Changing a Minibinder's Interface with a DUF4174 Protein

The starting design was a helical minibinder of 63 residues, with its first two helices set against a DUF4174 domain-containing protein from Gillisia.

Target sequence, possibly one domain of the protein: MKKFSAFLLLLLFMNTAQSQDLSKHHWEDRLILLLTEDLKNEDFTNQLQELKMGLKELEDRKVVVYQVYQHQMKVGFAEGAQWTTATNLYKKYDEKDSPFEFYLIGLDGKIKLKDYNCVSLDKILDLIDSMPMRKDKIRSKS

Starting binder sequence: SYYDEYSKEERLGMVRRAVKVIKYGDPGDAVAALAFLIEMIREAIENGDKDEAISLIKIFLLN

A model of the two together, with the target as the first chain:
């Protein structure tokens, strides 16, 4: 009887699924956003394949993946993931009207990489691993 | 502005998570999270919301 209601946890998850606002990830998760005009786009499908090959490495780095298509979004790419309404998410991030757009967003909610083609898993992981304090900081003088 | 873009509940949630990063995160992330916390407090004060500013300070100091 000291069980906390799973219903409260489901309500929190439902708010997440309905919210186009990614604020819950701010200071919790890194994000990859994949914007595509067509679910059969080659860069998009290749990008999903790249991410699936590194699922453990992405989870270790607290990376959450969002697929964004028209006025819909999908969190992750597991079998049970579903498209949900996200009226403004595509428009919020779309700067160039490209068929495919890739965004990596850091813990601080800032875009760390933007690209218009599939980004290799190795590049994604290398960039994330360079975000903490690194010896390259010496080169910050300019 | 965070104050204008997010609800009070969302802003408090961000700050609770930022405090965890300040205390337990990598040094570079911790510095950025502290700067974020200071900015959130500044925005609350600028908007005249002393209750929120105090709440944010308490989250940091008491956790």
């Amino acid at each position: 009887m000291k069980k906390f209601s799973a219903f409260l946890l489901l309500l929190l998850f439902m708010n997440t699924a309905q919210s186009q606002d990614l604020s819950k990830h701010h200071w919790e998760d890194r994000l990859i956003l994949l914007l595509t005009e067509d679910l059969k786009n080659e860069d998009f499908t290749n990008q999903l394949q790249e991410l699936k090959m590194g699922l453990k490495e992405l989870e270790d780095r607290k990376v959450v993946v969002y697929q964004v298509y028209q006025h819909q979004m999908k969190v992750g790419f597991a079998e049970g993931a579903q498209w949900t309404t996200a009226t403004n998410l595509y428009k919020k991030y779309d700067e160039k009207d490209s068929p495919f757009e890739f965004y990596l967003i850091g813990l601080d909610g800032k875009i760390k990489l933007k690209d218009y083609n599939c980004v290799s898993l190795d590049k994604i992981l290398d960039l994330i691993d360079s975000m903490p304090m690194r010896k390259d900081k010496i080169r910050s003088k300019s | 502005s965070y104050y204008d873009e997010y609800s009070k509940e969302e802003r408090l949630g961000m700050v609770r998570r930022a405090v965890k990063v300040i205390k337990y995160g990598d040094p570079g992330d911790a510095v950025a999270a502290l700067a974020f916390l200071i900015e959130m407090i500044r925005e609350a004060i600028e908007n005249g919301d002393k209750d929120e500013a105090i709440s944010l300070i308490k989250i940091f100091l008491l956790n």

All structures here were predicted, and all binding outcomes were computed from them rather than measured.

Binder residues Ala18 and Val21 in helix 1 and Ala32, Ala33 and Phe36 in helix 2 gathered around Trp27, in a loop of the target. The neighboring target His26 lay against the binder's Tyr2, Met14 and Phe36. Each round was built on, and compared with, the best design so far, called the working design.

Round 1 tried Arg17Trp in helix 1. The arginine hydrogen-bonded to the target backbone at Ser23, Lys24 and His26 and rested against target Lys24, Trp27 and Glu28. The predicted binding verdict was strongly unfavorable. The variant could not be placed reliably, probably because a rigid indole cannot reproduce arginine's spread of hydrogen bonds.

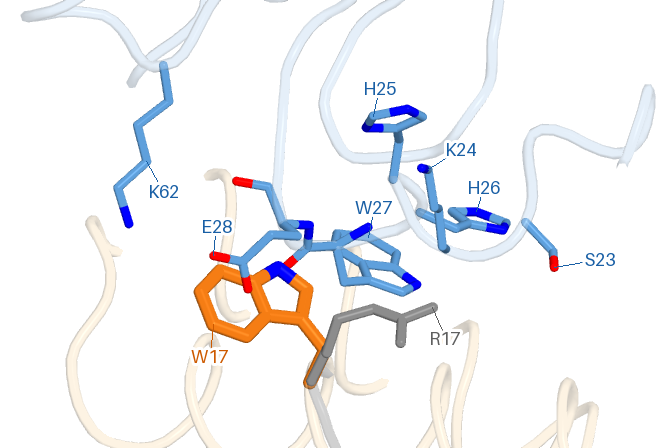
Arg17Trp is laid onto the earlier pose near target Ser23 to Glu28, with the old side chain gray, the new one orange and target residues blue. These views use one predicted model apiece and draw its polar contacts as dashes; only those that persist from model to model count as bonds in the text.

Round 2 combined Met14His + Arg17Tyr + Pro27Trp + Phe36Tyr. Arg17 held the target backbone, Met14 touched target Ser23 and His26, and Phe36 touched target His26 and Trp27, while Pro27 in helix 2 had no steady partner. This was predicted to be a far worse binder. No dependable pose emerged. Losing the arginine's bonds may have mattered, but the changes could not be separated.

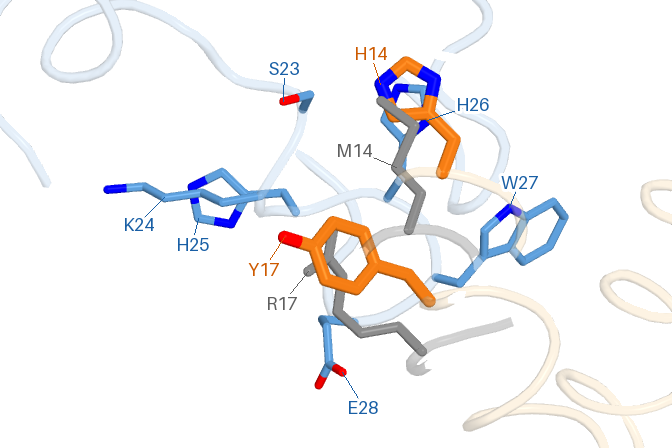
Arg17Tyr + Met14His are shown beside target Ser23 to Glu28.

Round 3 made Arg17Ser + Ala18Glu + Pro27Arg + Gly28Gln. Besides the backbone-binding Arg17 and the unengaged Pro27, this replaced Ala18, against target Trp27, and Gly28, which grazed target Met133. For modelled binding, the set was very harmful. The pose became uncertain. Serine may have been too short to reach the backbone, or glutamate too large and polar beside the indole.

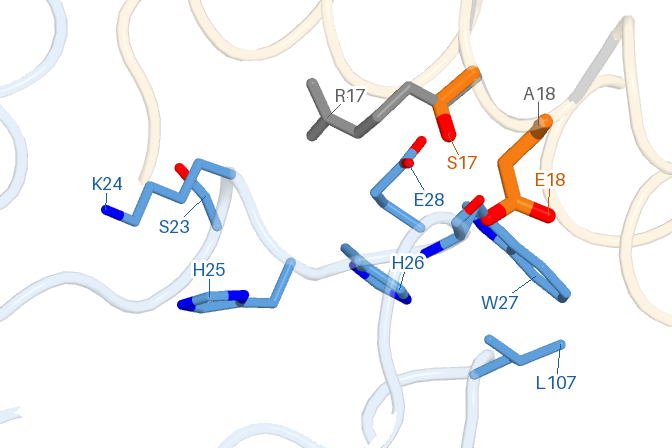
Arg17Ser + Ala18Glu are laid onto the earlier pose near target Ser23 to Glu28 and Leu107.

Round 4 tried Ala32Leu in helix 2, where alanine touched target Trp27. The interface was predicted to bind better, and the variant became the working design. Leucine met the same tryptophan, and the binder shifted its pose. The larger side chain plausibly covered more of the ring.

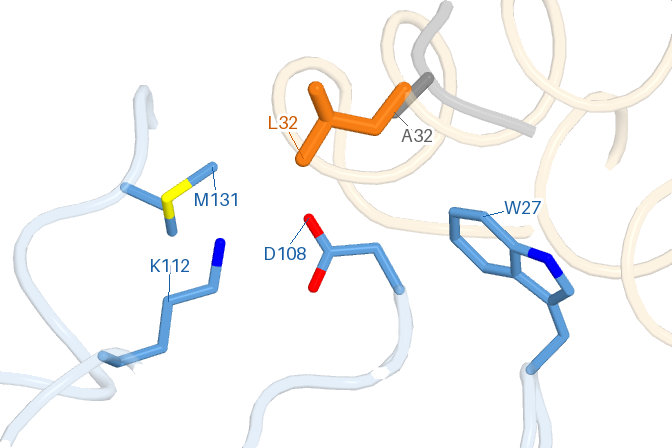
Ala32Leu is shown with target Trp27, Asp108, Lys112 and Met131.

Round 5 combined Met14Asn + Val21Tyr + Tyr24Phe + Asp29Leu. Met14 lay against target Ser23 and His26 and Val21 against target Trp27, while Tyr24 had no consistent contact. Asp29 in helix 2 formed a salt bridge with target Arg30 and touched target Leu107. The computed verdict was strongly unfavorable. With no trustworthy pose, a broken salt bridge and crowding of the tryptophan remained only possible causes.

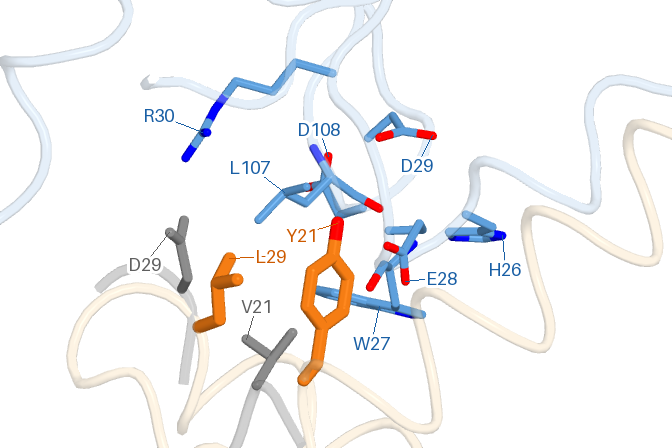
Asp29Leu + Val21Tyr are laid onto the earlier pose near target Trp27, Arg30 and Leu107.

Round 6 made Asp29Glu, changing only the partner of target Arg30 and Leu107. The prediction was a probably neutral change, and Asp29 stayed. Glutamate kept both interactions and also reached target Pro132. Apparently either acid could serve the arginine, and the added contact brought little.

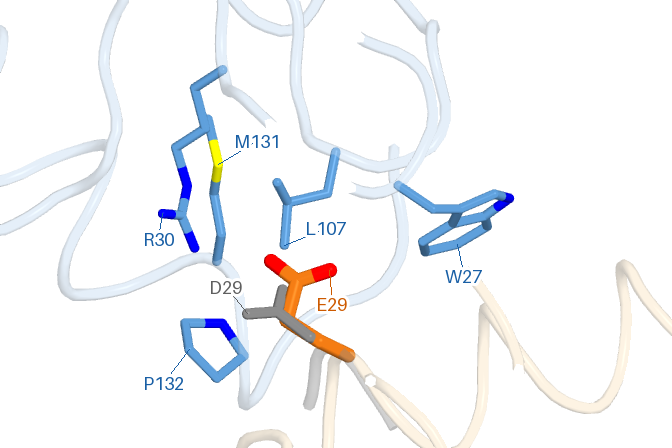
Asp29Glu is shown with target Arg30, Leu107 and Pro132.

Round 7 tried Tyr6Ile + Ala18Leu + Val21His. Tyr6, in the binder's opening loop, touched target Ser23, and the other two residues touched target Trp27. For predicted binding, the combination was severely harmful. No convincing placement was found. Larger residues at 18 and 21 may have filled the space the indole needed, though neither was isolated.

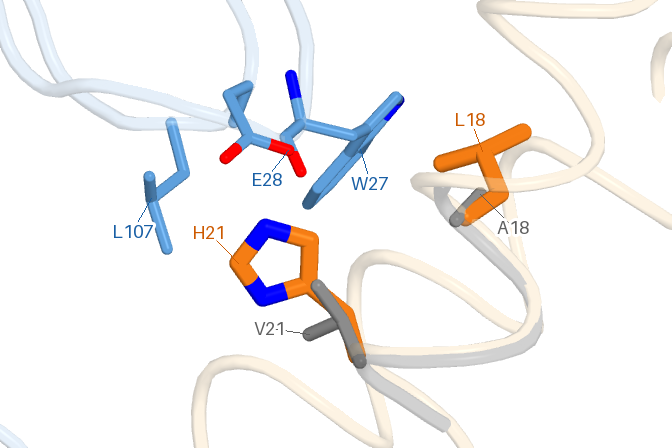
Val21His + Ala18Leu are laid onto the earlier pose near target Trp27, Glu28 and Leu107.

Round 8 made Asp4Glu at a loop position with no steady target contact. The variant was expected to bind much as before, and it was not kept. Glutamate found no partner either, as might be supposed for a conservative change outside the interface.

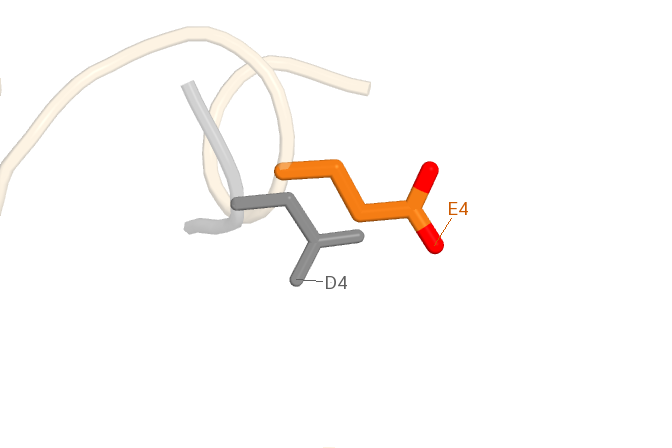
Asp4Glu is shown with no target residue near enough to draw.

Round 9 combined Tyr2Ile + Glu10Met + Met14Ala + Arg17Asn. Tyr2 touched target His26, Glu10 in helix 1 sat near the like-charged target Asp21, and Met14 touched target Ser23 and His26. Arg17 now bonded to the target backbone at Ser23 and His26. The predicted verdict was favorable, and all four changes entered the working design.

The pose shifted, and Asn17 bonded to the target backbone at Lys24 and His26 while touching target Trp27 and Glu28. Met10 met target Ser23, and Ile2 and Ala14 met target His26. That histidine also gained packing from binder Tyr6 and Phe36, and a hydrogen bond from Tyr6. Relief of charge repulsion and a closer fit around the histidine may both have helped, but no single change could be credited. Asparagine's amide did show that the backbone bonds need not come from arginine.

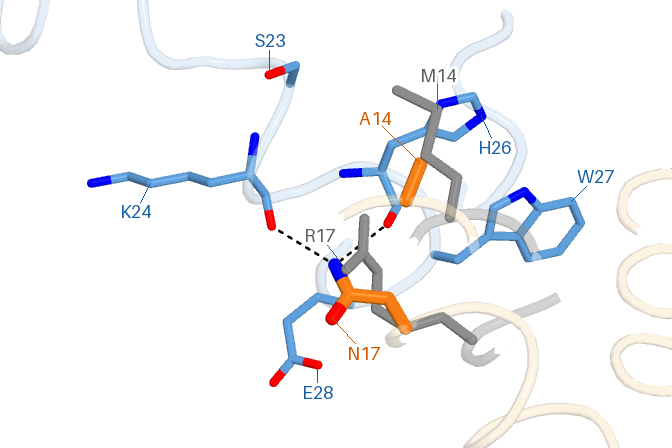
Arg17Asn + Met14Ala are shown with target Ser23, Lys24, His26, Trp27 and Glu28.

Round 10 tried Met10Glu + Ala14Met + Val31Lys + Leu32Glu. Met10, Ala14 and Leu32 touched target Ser23, His26 and Trp27 respectively, while Val31 in helix 2 had no regular partner. This was predicted to be a worse binder and was set aside.

Glu10 hydrogen-bonded to target Gln20, Met14 regained its contact with target Ser23, and Lys31 stayed unengaged. Glu32 still touched the tryptophan but lay near the negative target Asp108, and binder Tyr6 lost its hold on target His26. Either the repulsion or that loss could have outweighed the new bond.

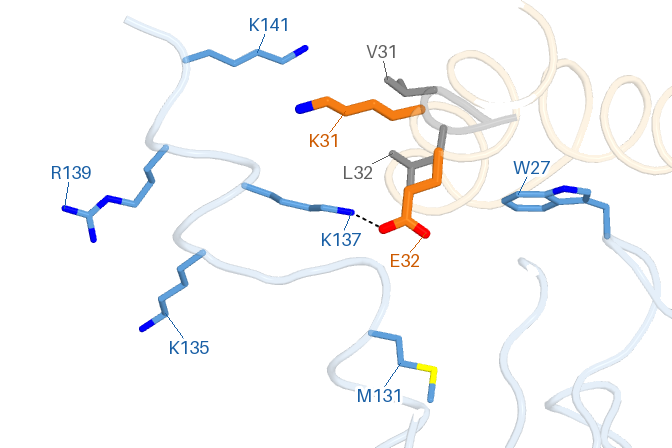
Leu32Glu + Val31Lys are shown with target Trp27, Met131 and Lys135.

Round 11 made Asp29Trp, replacing the acid that paired with target Arg30 beside target Leu107. For computed binding, the change was very harmful. The variant had no reliable pose. Since glutamate had been tolerated here, lost charge was a likely cause, perhaps compounded by bulk.

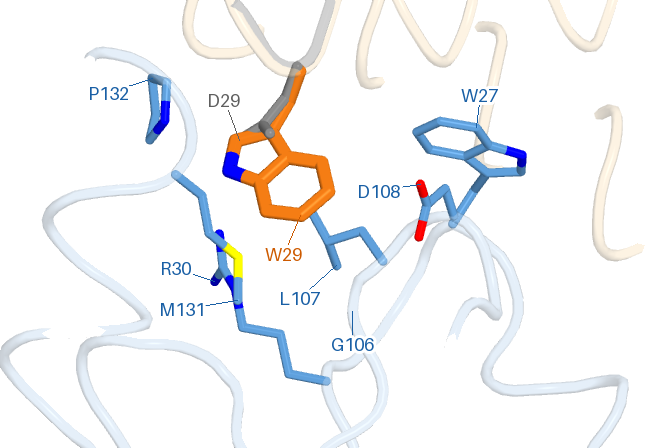
Asp29Trp is laid onto the earlier pose near target Trp27, Arg30 and Leu107.

Round 12 tried Ala18Tyr, where a lone methyl group met target Trp27. The interface was predicted to bind far worse. Its arrangement was uncertain, but the result suggested that alanine's small size left room for the tryptophan, which a phenol ring would take away.

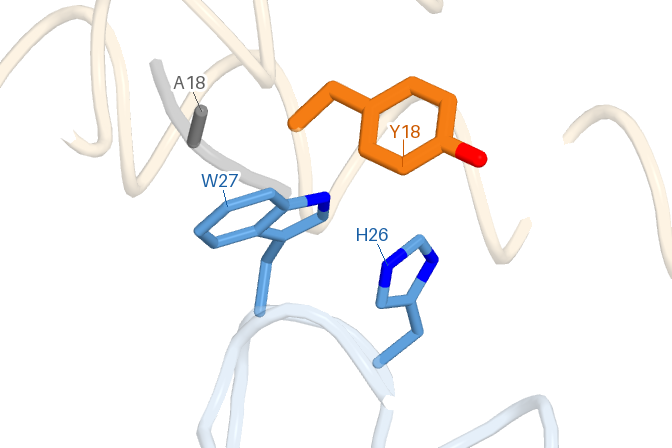
Ala18Tyr is shown with target His26 and Trp27.

Round 13 made Asn17Lys, replacing the amide bonded to the target backbone at Lys24 and His26. The modelled verdict was strongly unfavorable. The binder could not be positioned with confidence. Lysine can donate hydrogen bonds, so the site probably demanded a particular geometry, which the planar groups of asparagine and arginine had supplied.

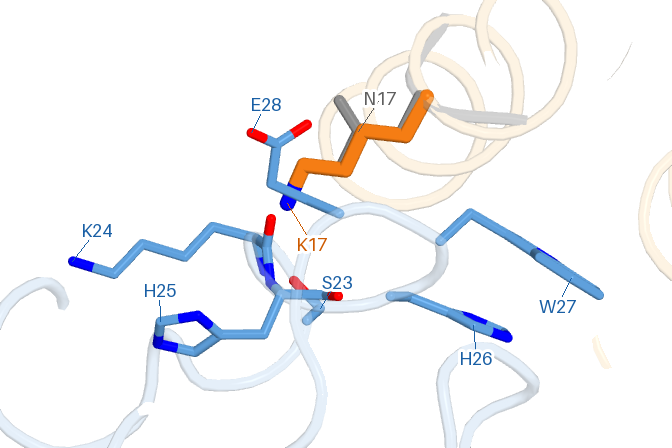
Asn17Lys is laid onto the earlier pose near target Ser23 to Glu28.

Round 14 tried Val21Asp in helix 1, where valine rested on target Trp27. The variant was computed to be a far worse binder. No credible pose resulted. Aspartate presumably removed a nonpolar contact and put a charge where shedding water would be costly.

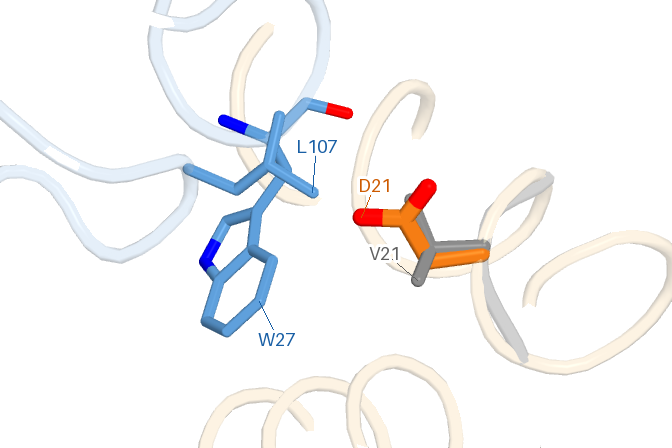
Val21Asp is laid onto the earlier pose near target Trp27 and Leu107.

Round 15 combined Asp4Glu + Leu32Asp + Ile59Leu. Leu32 touched target Trp27, whereas Asp4 in the loop and Ile59 in helix 3 made no lasting contact. For predicted binding, the set was beneficial, and it was carried into the working design.

Asp32 stayed against the tryptophan and added a salt bridge with target Lys135, while Glu4 and Leu59 remained unengaged. That bridge was the likeliest source of the gain, although it was not tested alone. The longer glutamate of round 10 had instead lain near target Asp108, suggesting that an acid's value here depended on where its charge landed.

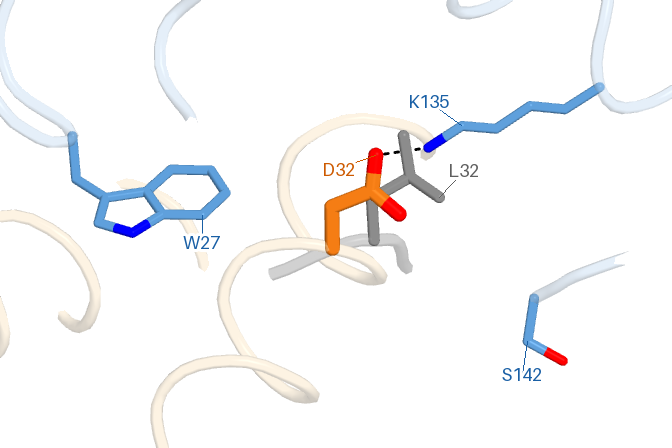
Leu32Asp is shown with target Trp27, Lys135 and Ser142.

Round 16 tried Ile2Gln + Asn17Phe + Ala18Leu. Ile2 touched target His26, Asn17 bonded to the target backbone, and Ala18 touched target Trp27. The interface was expected to bind far worse, so the working design stood. No secure pose was obtained. Phenylalanine cannot make the amide's hydrogen bonds and leucine may have crowded the tryptophan, so either could have contributed.

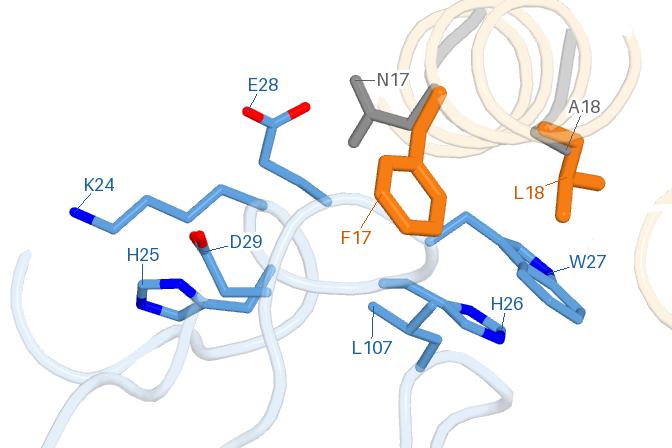
Asn17Phe + Ala18Leu are laid onto the earlier pose near target Lys24, His26, Trp27 and Glu28.

The best design was that of round 15, which had a confidently modelled interface and was predicted to bind far better than the start. It carried Tyr2Ile + Asp4Glu + Glu10Met + Met14Ala + Arg17Asn + Ala32Asp + Ile59Leu.

Final binder sequence: SIYEEYSKEMRLGAVRNAVKVIKYGDPGDAVDALAFLIEMIREAIENGDKDEAISLIKLFLLN

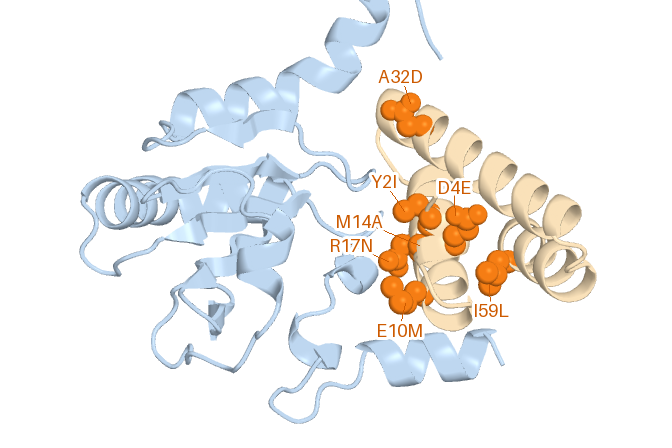
The whole final complex is shown with the target pale blue, the binder pale orange and side chains that differ from the start as orange spheres.

The predictions favored a binder that enclosed target Trp27 without crowding it, using small Ala18 and Ala33 and nonpolar Val21 and Phe36. They favored a side chain at binder position 17 shaped to hydrogen-bond to the target loop's backbone, asparagine in the best design. Binder Ile2, Tyr6, Ala14 and Phe36 surrounded target His26, and uncharged Met10 lay on target Ser23. Around this center, binder Lys20, Asp29 and Asp32 paired with target Glu28, Arg30 and Lys135 respectively, and either acid served at 29.

The predictions disfavored aromatic residues or lysine at binder position 17, bulk at 18, an acid at 21 and a large hydrophobic residue in place of the acid at 29. More tentatively, since the evidence came from combined changes, they favored keeping the binder's negative charges away from target Asp21 and Asp108.